Substitutions in a minibinder against a dynein light chain

The target is a dynein light chain from Hexamitinae.

Target sequence: MQEFSNVISDMPEDRLDKVKKILIDTFKIQNKSSGEYAVILKDLMDNKMGPTWHAIVGKSFGSDIMHESYQYLNCTYGQWSIIVFKAGYL

Starting binder sequence: SREYVFEYSAKNKNGEEVEIGLAFSIEDAILSAPLELAKKLIREMFAENKKAMAAMARSLNLSEEEIEKMLEEMDEFMEEILEEVKENH

Predicted starting complex, target first:
Amino acid sequence: MQEFSNVISDMPEDRLDKVKKILIDTFKIQNKSSGEYAVILKDLMDNKMGPTWHAIVGKSFGSDIMHESYQYLNCTYGQWSIIVFKAGYL
Amino acid sequence: SREYVFEYSAKNKNGEEVEIGLAFSIEDAILSAPLELAKKLIREMFAENKKAMAAMARSLNLSEEEIEKMLEEMDEFMEEILEEVKENH
């Protein structure tokens, strides 16, 4: 069973719980590349959390990534390192 | 919106295969803006994506040489998008 670790986020607990569910659903799909998982994750985030998200997926044992202060999650899920953040309009 | 994915693979300093994927979109509001504004916003978006990708690459123990190569490839990808936007204006 895969578990979340090294969670760094500025999301309220209820938003964070929704994103964790999206991550679980994304990585239930087997045999995808990091790019393919990034696309799936982004599409789910945009659909369920509203546009517009950027998603970065890498194979990792952990992540130490700087983030924007509002709509950001950085975590490890199993062997996957994940960043999701909402694009801002300037 | 237009959807994009950028992928990069390399061996890290431990000799492990590393694979990183970035998925993003460019909103219709940006694509329909005057050309020079659209280009400026796209460049700013890439600056943000490059910072996040570099941080991911460092966390996966890629060398600074590999990170610079990845960022150069991201710049090439950005220029292809900017040309596509120009052609559609």

All structures and outcomes here are computed, and none rests on a binding measurement.

Variant 1. The first substitutions are I20T, in the binder's second strand, and S59T, in its second helix. They are predicted to hurt binding. Neither the starting design nor the variant docks in a well-defined way, so no contact explains the decline.

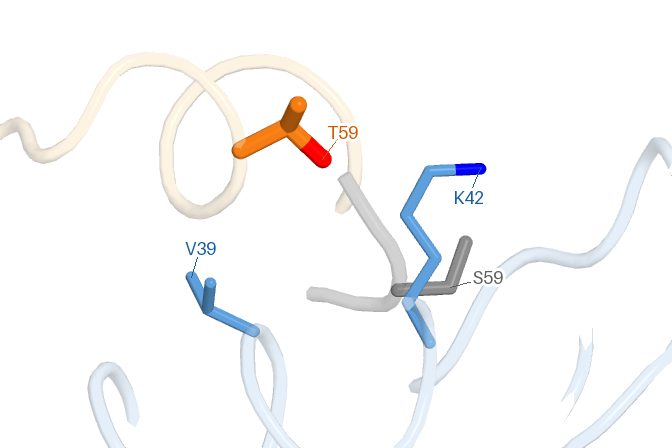
S59T near target Val39 and Lys42, with the old binder laid onto the new pose; in all close-ups the old side chain is gray, the new one orange and the target's residues blue. Only one of the repeated predictions is pictured each time, with dashes for its possible hydrogen bonds; a bond that most other predictions lack is treated as absent in the text.

Variant 2. Computed against the running best, still the starting design, A23F with E44K is negative for binding. The pair adds an aromatic ring to the second strand and reverses a charge on the second helix. Docking remains uncertain, leaving the cause open.

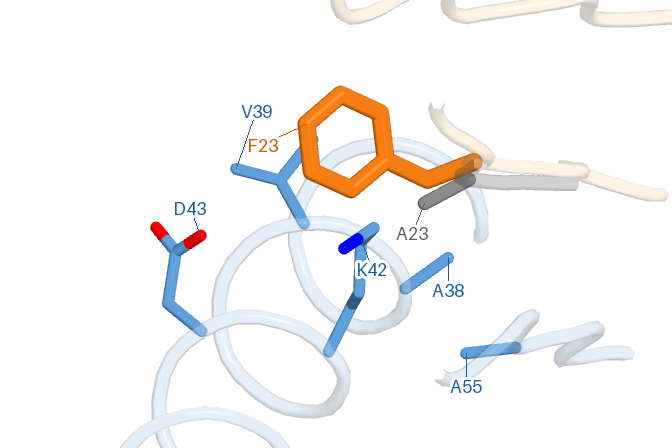
A23F with target Ala38, Val39, Lys42, Asp43 and Ala55.

Variant 3. The V5L and A55E variant is expected to keep roughly the affinity of the running best. It enlarges a hydrophobic residue on the first strand and adds an acid to the second helix, but there is still no reliable pose to interpret. The starting design stays.

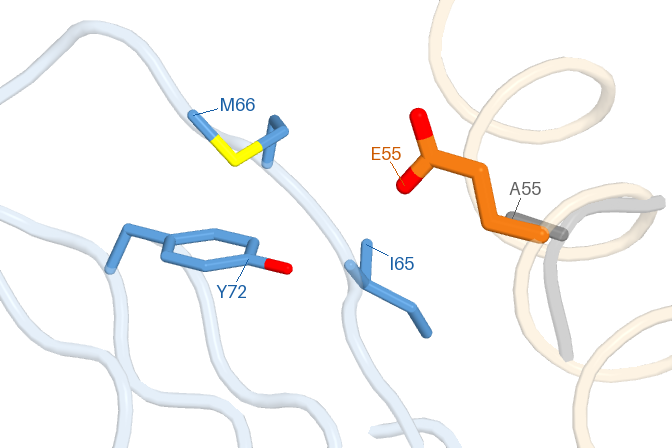
A55E with target Ile65, Met66 and Tyr72.

Variant 4. Introducing E3N in the first strand and E44Q in the second helix gives tighter predicted binding. A defined pose now appears, although binder Asn3 only grazes target Lys42 and binder Gln44 makes no lasting contact. Each substitution replaces a negative charge with a neutral amide, but these sparse contacts do not explain the gain. Both are carried forward.

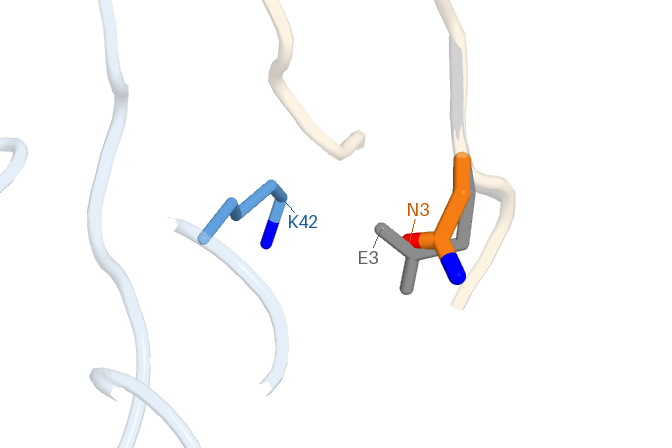
E3N with target Lys42.

Variant 5. Next come E16R and I20Q in the second strand and A55S in the second helix. They are predicted to hurt binding severely. In the running best, binder Glu16 brushes target Phe61, binder Ile20 brushes target Ser34 and Ile56 to Gly58, and binder Ala55 brushes target Ile65 and Met66. The variant has no reliable pose. Making two nonpolar positions polar may contribute, as may the charge reversal.

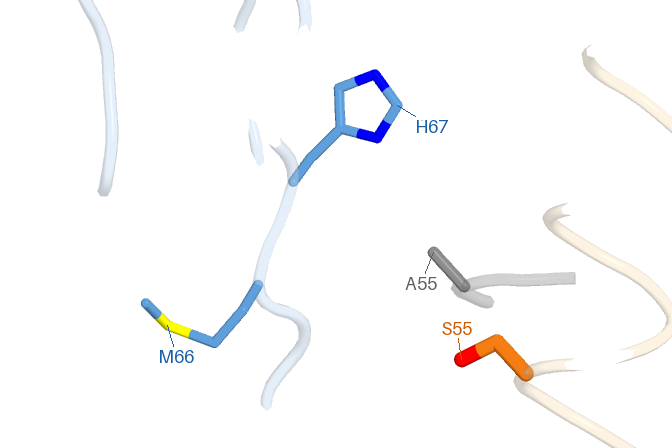
A55S near target Met66 and His67, with the variant laid onto the earlier design's pose.

Variant 6. Computed against the running best, N3F with L22A and E48T is about flat for binding. On the first strand, binder Phe3 packs against target Val39 and Lys42, more than the asparagine did. On the second, binder Leu22 rested on target Ile56, whereas alanine only skims it and target Ala38 and Ala55. Helix position 48 meets target Phe85 with either side chain. Packing gained and lost may cancel, and nothing is retained.

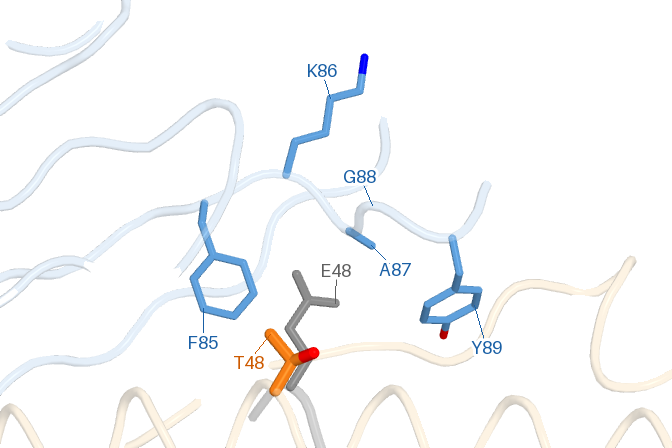
E48T with target Phe85, Lys86, Ala87, Gly88 and Tyr89.

Variant 7. The A23H, E48V and N49I variant is expected to lose affinity. In the running best, binder Ala23 sits against target Ala38, Val39 and Lys42 and forms a backbone hydrogen bond with target Ala55. On the second helix, binder Glu48 lies against target Phe85 and binder Asn49 hydrogen-bonds to target His54. Docking becomes uncertain in the variant. Histidine may be too large for position 23, as phenylalanine may have been, although neither is tested alone.

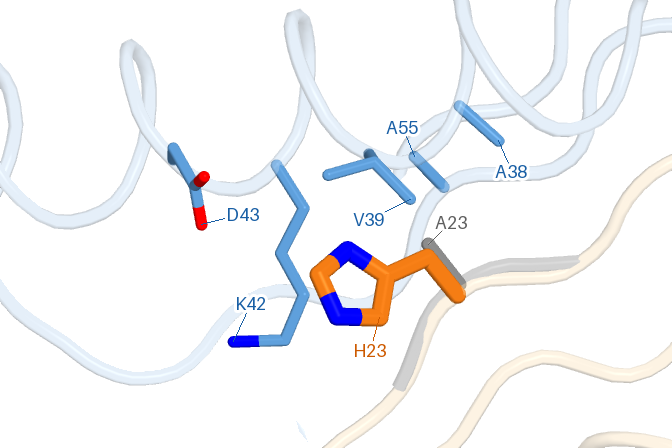
A23H with target Ala38, Val39, Lys42, Asp43 and Ala55.

Variant 8. With I20T and A55I, the prediction is much looser binding. Binder Ile20 and Ala55 touch the target only lightly, yet the defined pose disappears. All three variants that make position 20 polar fare worse, so isoleucine may support the binder's own fold. A branched side chain at 55 could also crowd the helix against the target.

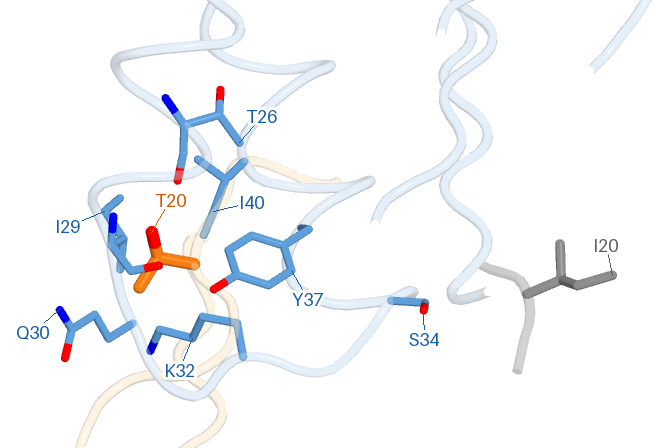
I20T near target Thr26, Ile29, Gln30, Lys32, Ser34, Tyr37 and Ile40, with the variant laid onto the earlier design's pose.

Variant 9. The next pair, E7Y and E19K, lies on the binder's first and second strands. It is predicted to hurt binding. Binder Glu7 had rested on target Gly35, and binder Glu19 had hydrogen-bonded to both the side chain and backbone of target Ser34. The variant does not dock reliably. Lysine cannot accept hydrogen bonds as a carboxylate does, which is a plausible cause, though the bulky tyrosine may share responsibility.

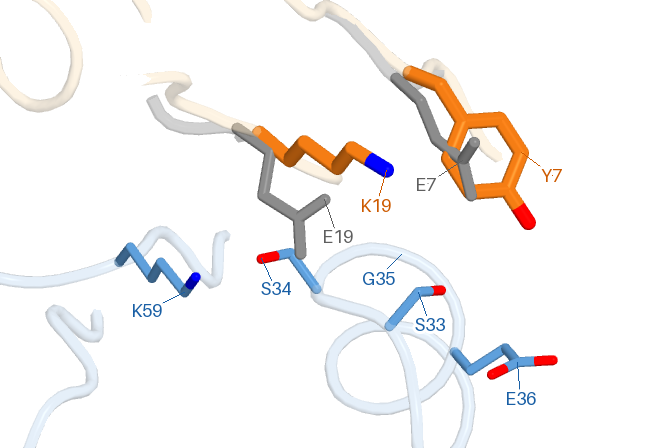
E19K and E7Y with target Ser33, Ser34, Gly35, Glu36 and Lys59.

Variant 10. Computed against the running best, N49L with S59G, both in the second helix, is strongly positive for binding. Binder position 49 trades a hydrogen bond to target His54 for packing against that ring and target Phe85. Position 59 gives up packing on target Ile65 and forms a backbone hydrogen bond with target Asp64. Leucine plausibly suits the aromatic surface, and glycine may allow a closer approach, but their shares are unknown. The gain comes despite binder Ile30 and Met45 leaving target Tyr89, and Met45 also leaving target His54. Both substitutions are carried forward.

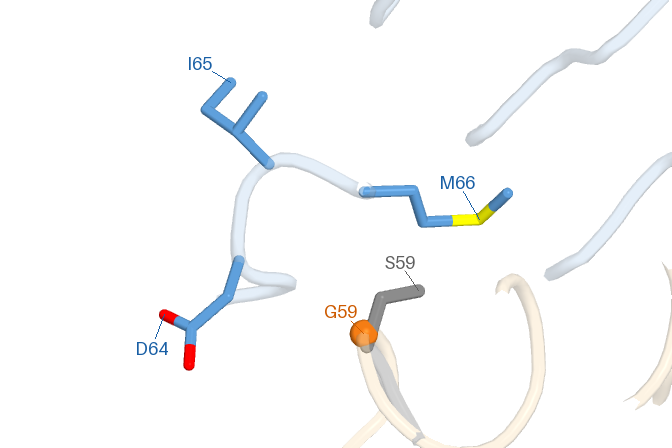
S59G with target Asp64, Ile65 and Met66.

Variant 11. The V5L and L41D variant is expected to keep about the same affinity. Binder Leu5 covers target Gly35 and Val39 just as valine does. On the second helix, aspartate at 41 loses a marginal contact with target Leu90, which binder Glu48 now packs against. The interface changes little, and the running best stands.

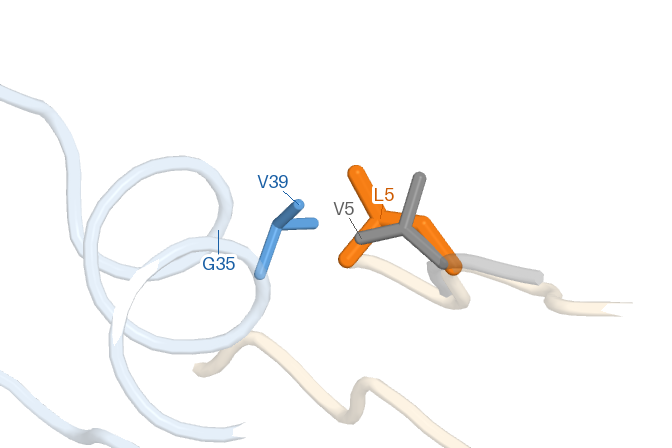
V5L with target Gly35 and Val39.

Variant 12. Introducing V5L with A52G gives looser predicted binding. Binder position 5 again keeps its contacts. On the second helix, binder Ala52 had packed against target Tyr70 and Phe85, whereas glycine only grazes target Ile56 and Ile83. Since V5L appears in two neutral variants, the lost methyl group is the likelier cause in this setting.

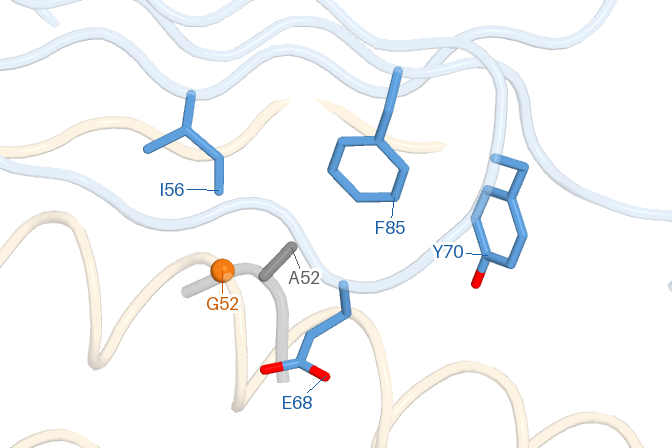
A52G with target Ile56, Glu68, Tyr70 and Phe85.

Variant 13. E17D, V18L and A23P all fall in the second strand. They are predicted to hurt binding severely, and no reliable pose remains. Binder Glu17 and Val18 only skim target Lys59 and Ser60, but binder Ala23 pairs with the backbone of target Ala55 and nestles against target Ala38, Val39 and Lys42. Proline lacks the amide hydrogen used in strand pairing, making it the main suspect.

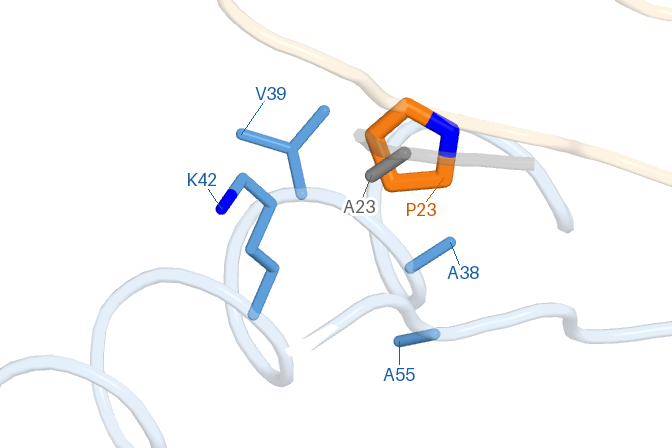
A23P with target Ala38, Val39, Lys42 and Ala55.

Variant 14. Computed against the running best, E27L with M56I and L60I is negative for binding. In a binder loop, leucine at 27 still touches target Thr52 but loses the glutamate's hydrogen bond. On the second helix, isoleucine at 56 keeps target Ile56, Ser81 and Ile83 but misses Val57 and Ile82, which the longer methionine reaches. Binder position 60 shifts from target Gly58 to Ser60. The lost bond and shorter reach could both contribute.

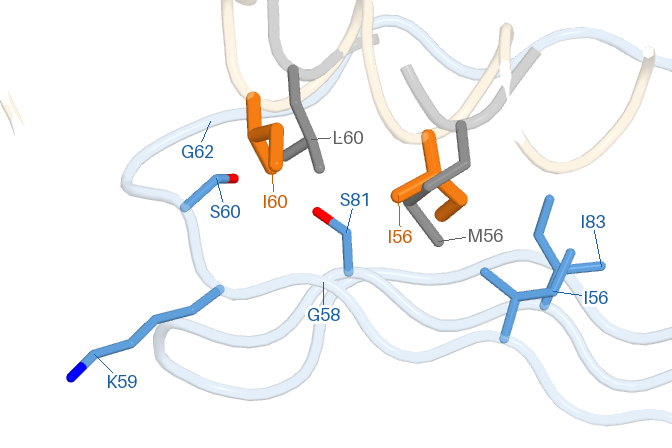
M56I and L60I with target Ile56, Gly58, Lys59, Ser60, Gly62, Ser81 and Ile83.

Variant 15. The variant with E48L and A52R, both in the second helix, is expected to lose affinity. Binder Glu48 had hydrogen-bonded to target Tyr70, whereas leucine merely brushes target Phe85. Arginine at binder position 52 keeps the alanine's contact with target Phe85 but loses that with Tyr70. Disengagement from this tyrosine may account for the decline.

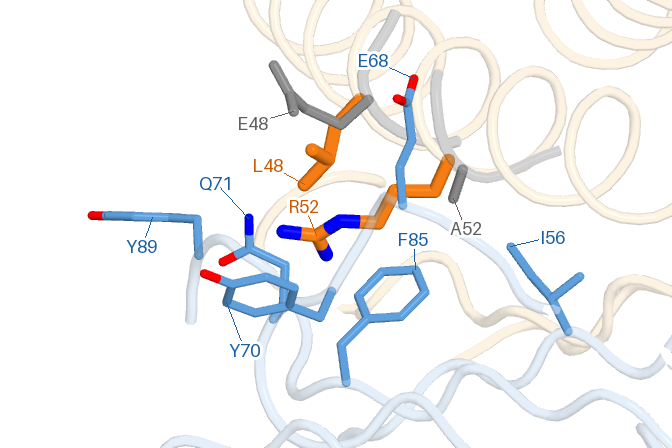
A52R and E48L with target Ile56, Glu68, Tyr70, Gln71, Phe85 and Tyr89.

Variant 16. With K51R, A52G and L60Q, all in the second helix, the prediction is tighter binding. Binder position 51 loses a faint contact with target Tyr70, and Gly52 again gives up packing on target Tyr70 and Phe85. Where binder Leu60 rested on target Gly58, glutamine hydrogen-bonds to the backbone of target Lys59 and Gly62 and packs against Lys59 and Phe61. Binder Met45 regains target His54 and Tyr89, and binder Ala55 forms a backbone hydrogen bond with target Asp64. The amide's fit to exposed backbone groups may outweigh the lost methyl, or glycine may here let the helix resettle. No substitution is isolated, and all three are carried forward.

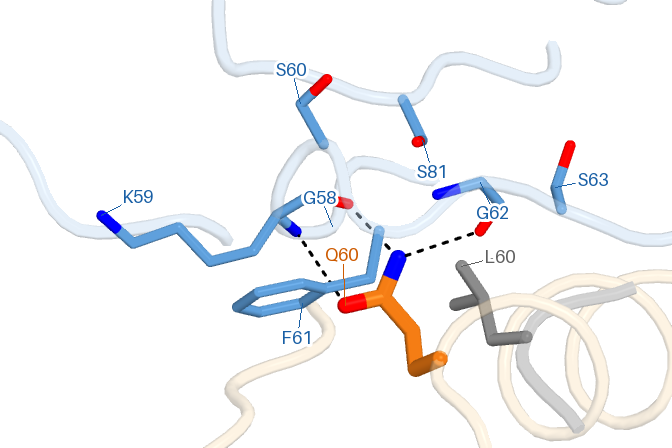
L60Q with target Gly58, Lys59, Ser60, Phe61, Gly62, Ser63 and Ser81.

Variant 17. S32N lies in the first helix and A55G in the second. Together they are predicted to hurt binding. Binder position 32 makes no lasting target contact either way. Glycine at 55 loses the alanine's backbone bond to target Asp64 and its packing on target Asp64 and Met66. Binder Met45 also leaves target His54, and binder Gln60 loses its bond to target Gly62, suggesting that Ala55 helps seat the helix.

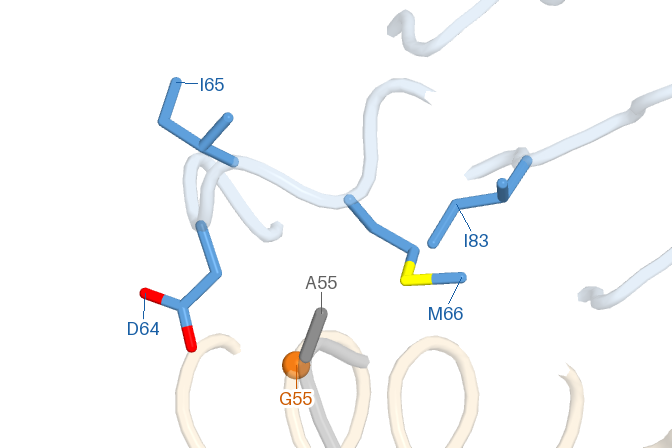
A55G with target Asp64, Ile65, Met66 and Ile83.

The best design overall is variant 16, carrying E3N, E44Q, N49L, K51R, A52G, S59G and L60Q. Its predicted binding is far better than that of the starting design, and its interface is modelled with confidence.

Final binder sequence: SRNYVFEYSAKNKNGEEVEIGLAFSIEDAILSAPLELAKKLIRQMFAELKRGMAAMARGQNLSEEEIEKMLEEMDEFMEEILEEVKENH

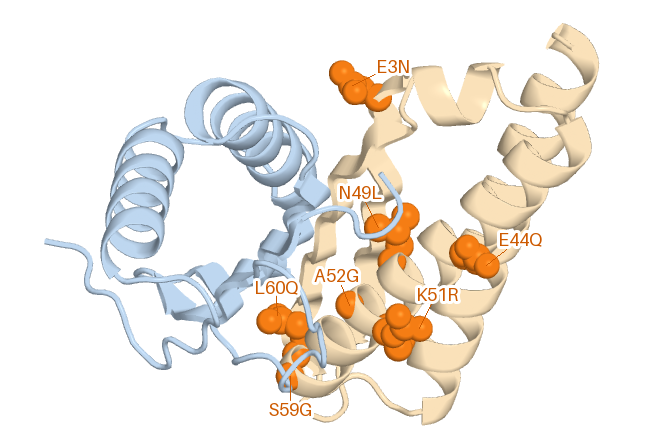
The final complex, with the target pale blue, the binder pale orange and the side chains that differ from the start as orange spheres.

The predictions favor a binder that pairs a strand with the target's sheet and lays a helix alongside. On the strand, binder Gly21 and Ala23 form backbone bonds with target Val57 and Ala55, and position 23 appears to need a small side chain. Binder Leu22 and Phe24 cover target Ile56 and His54. Hydrogen-bonding side chains suit binder positions 19, 25 and 27, facing target Ser34, Lys42 and Thr52, while valine or leucine serves at position 5.

On the helix, the models favor hydrophobic side chains at binder positions 45, 49 and 53, against target Tyr89, His54 and Ile56, and a long, flexible methionine at 56 reaching target Val57 and Ser81 to Ile83. They also favor small residues at 52 and 59, alanine at 55 beside target Asp64 and Met66, and glutamine at 60 to engage the backbone of target Lys59 and Gly62. They disfavor bulk or proline at binder position 23, polar residues at 20, lysine at 19 and removal of the methyl at 55, although each of these is inferred from variants with several substitutions.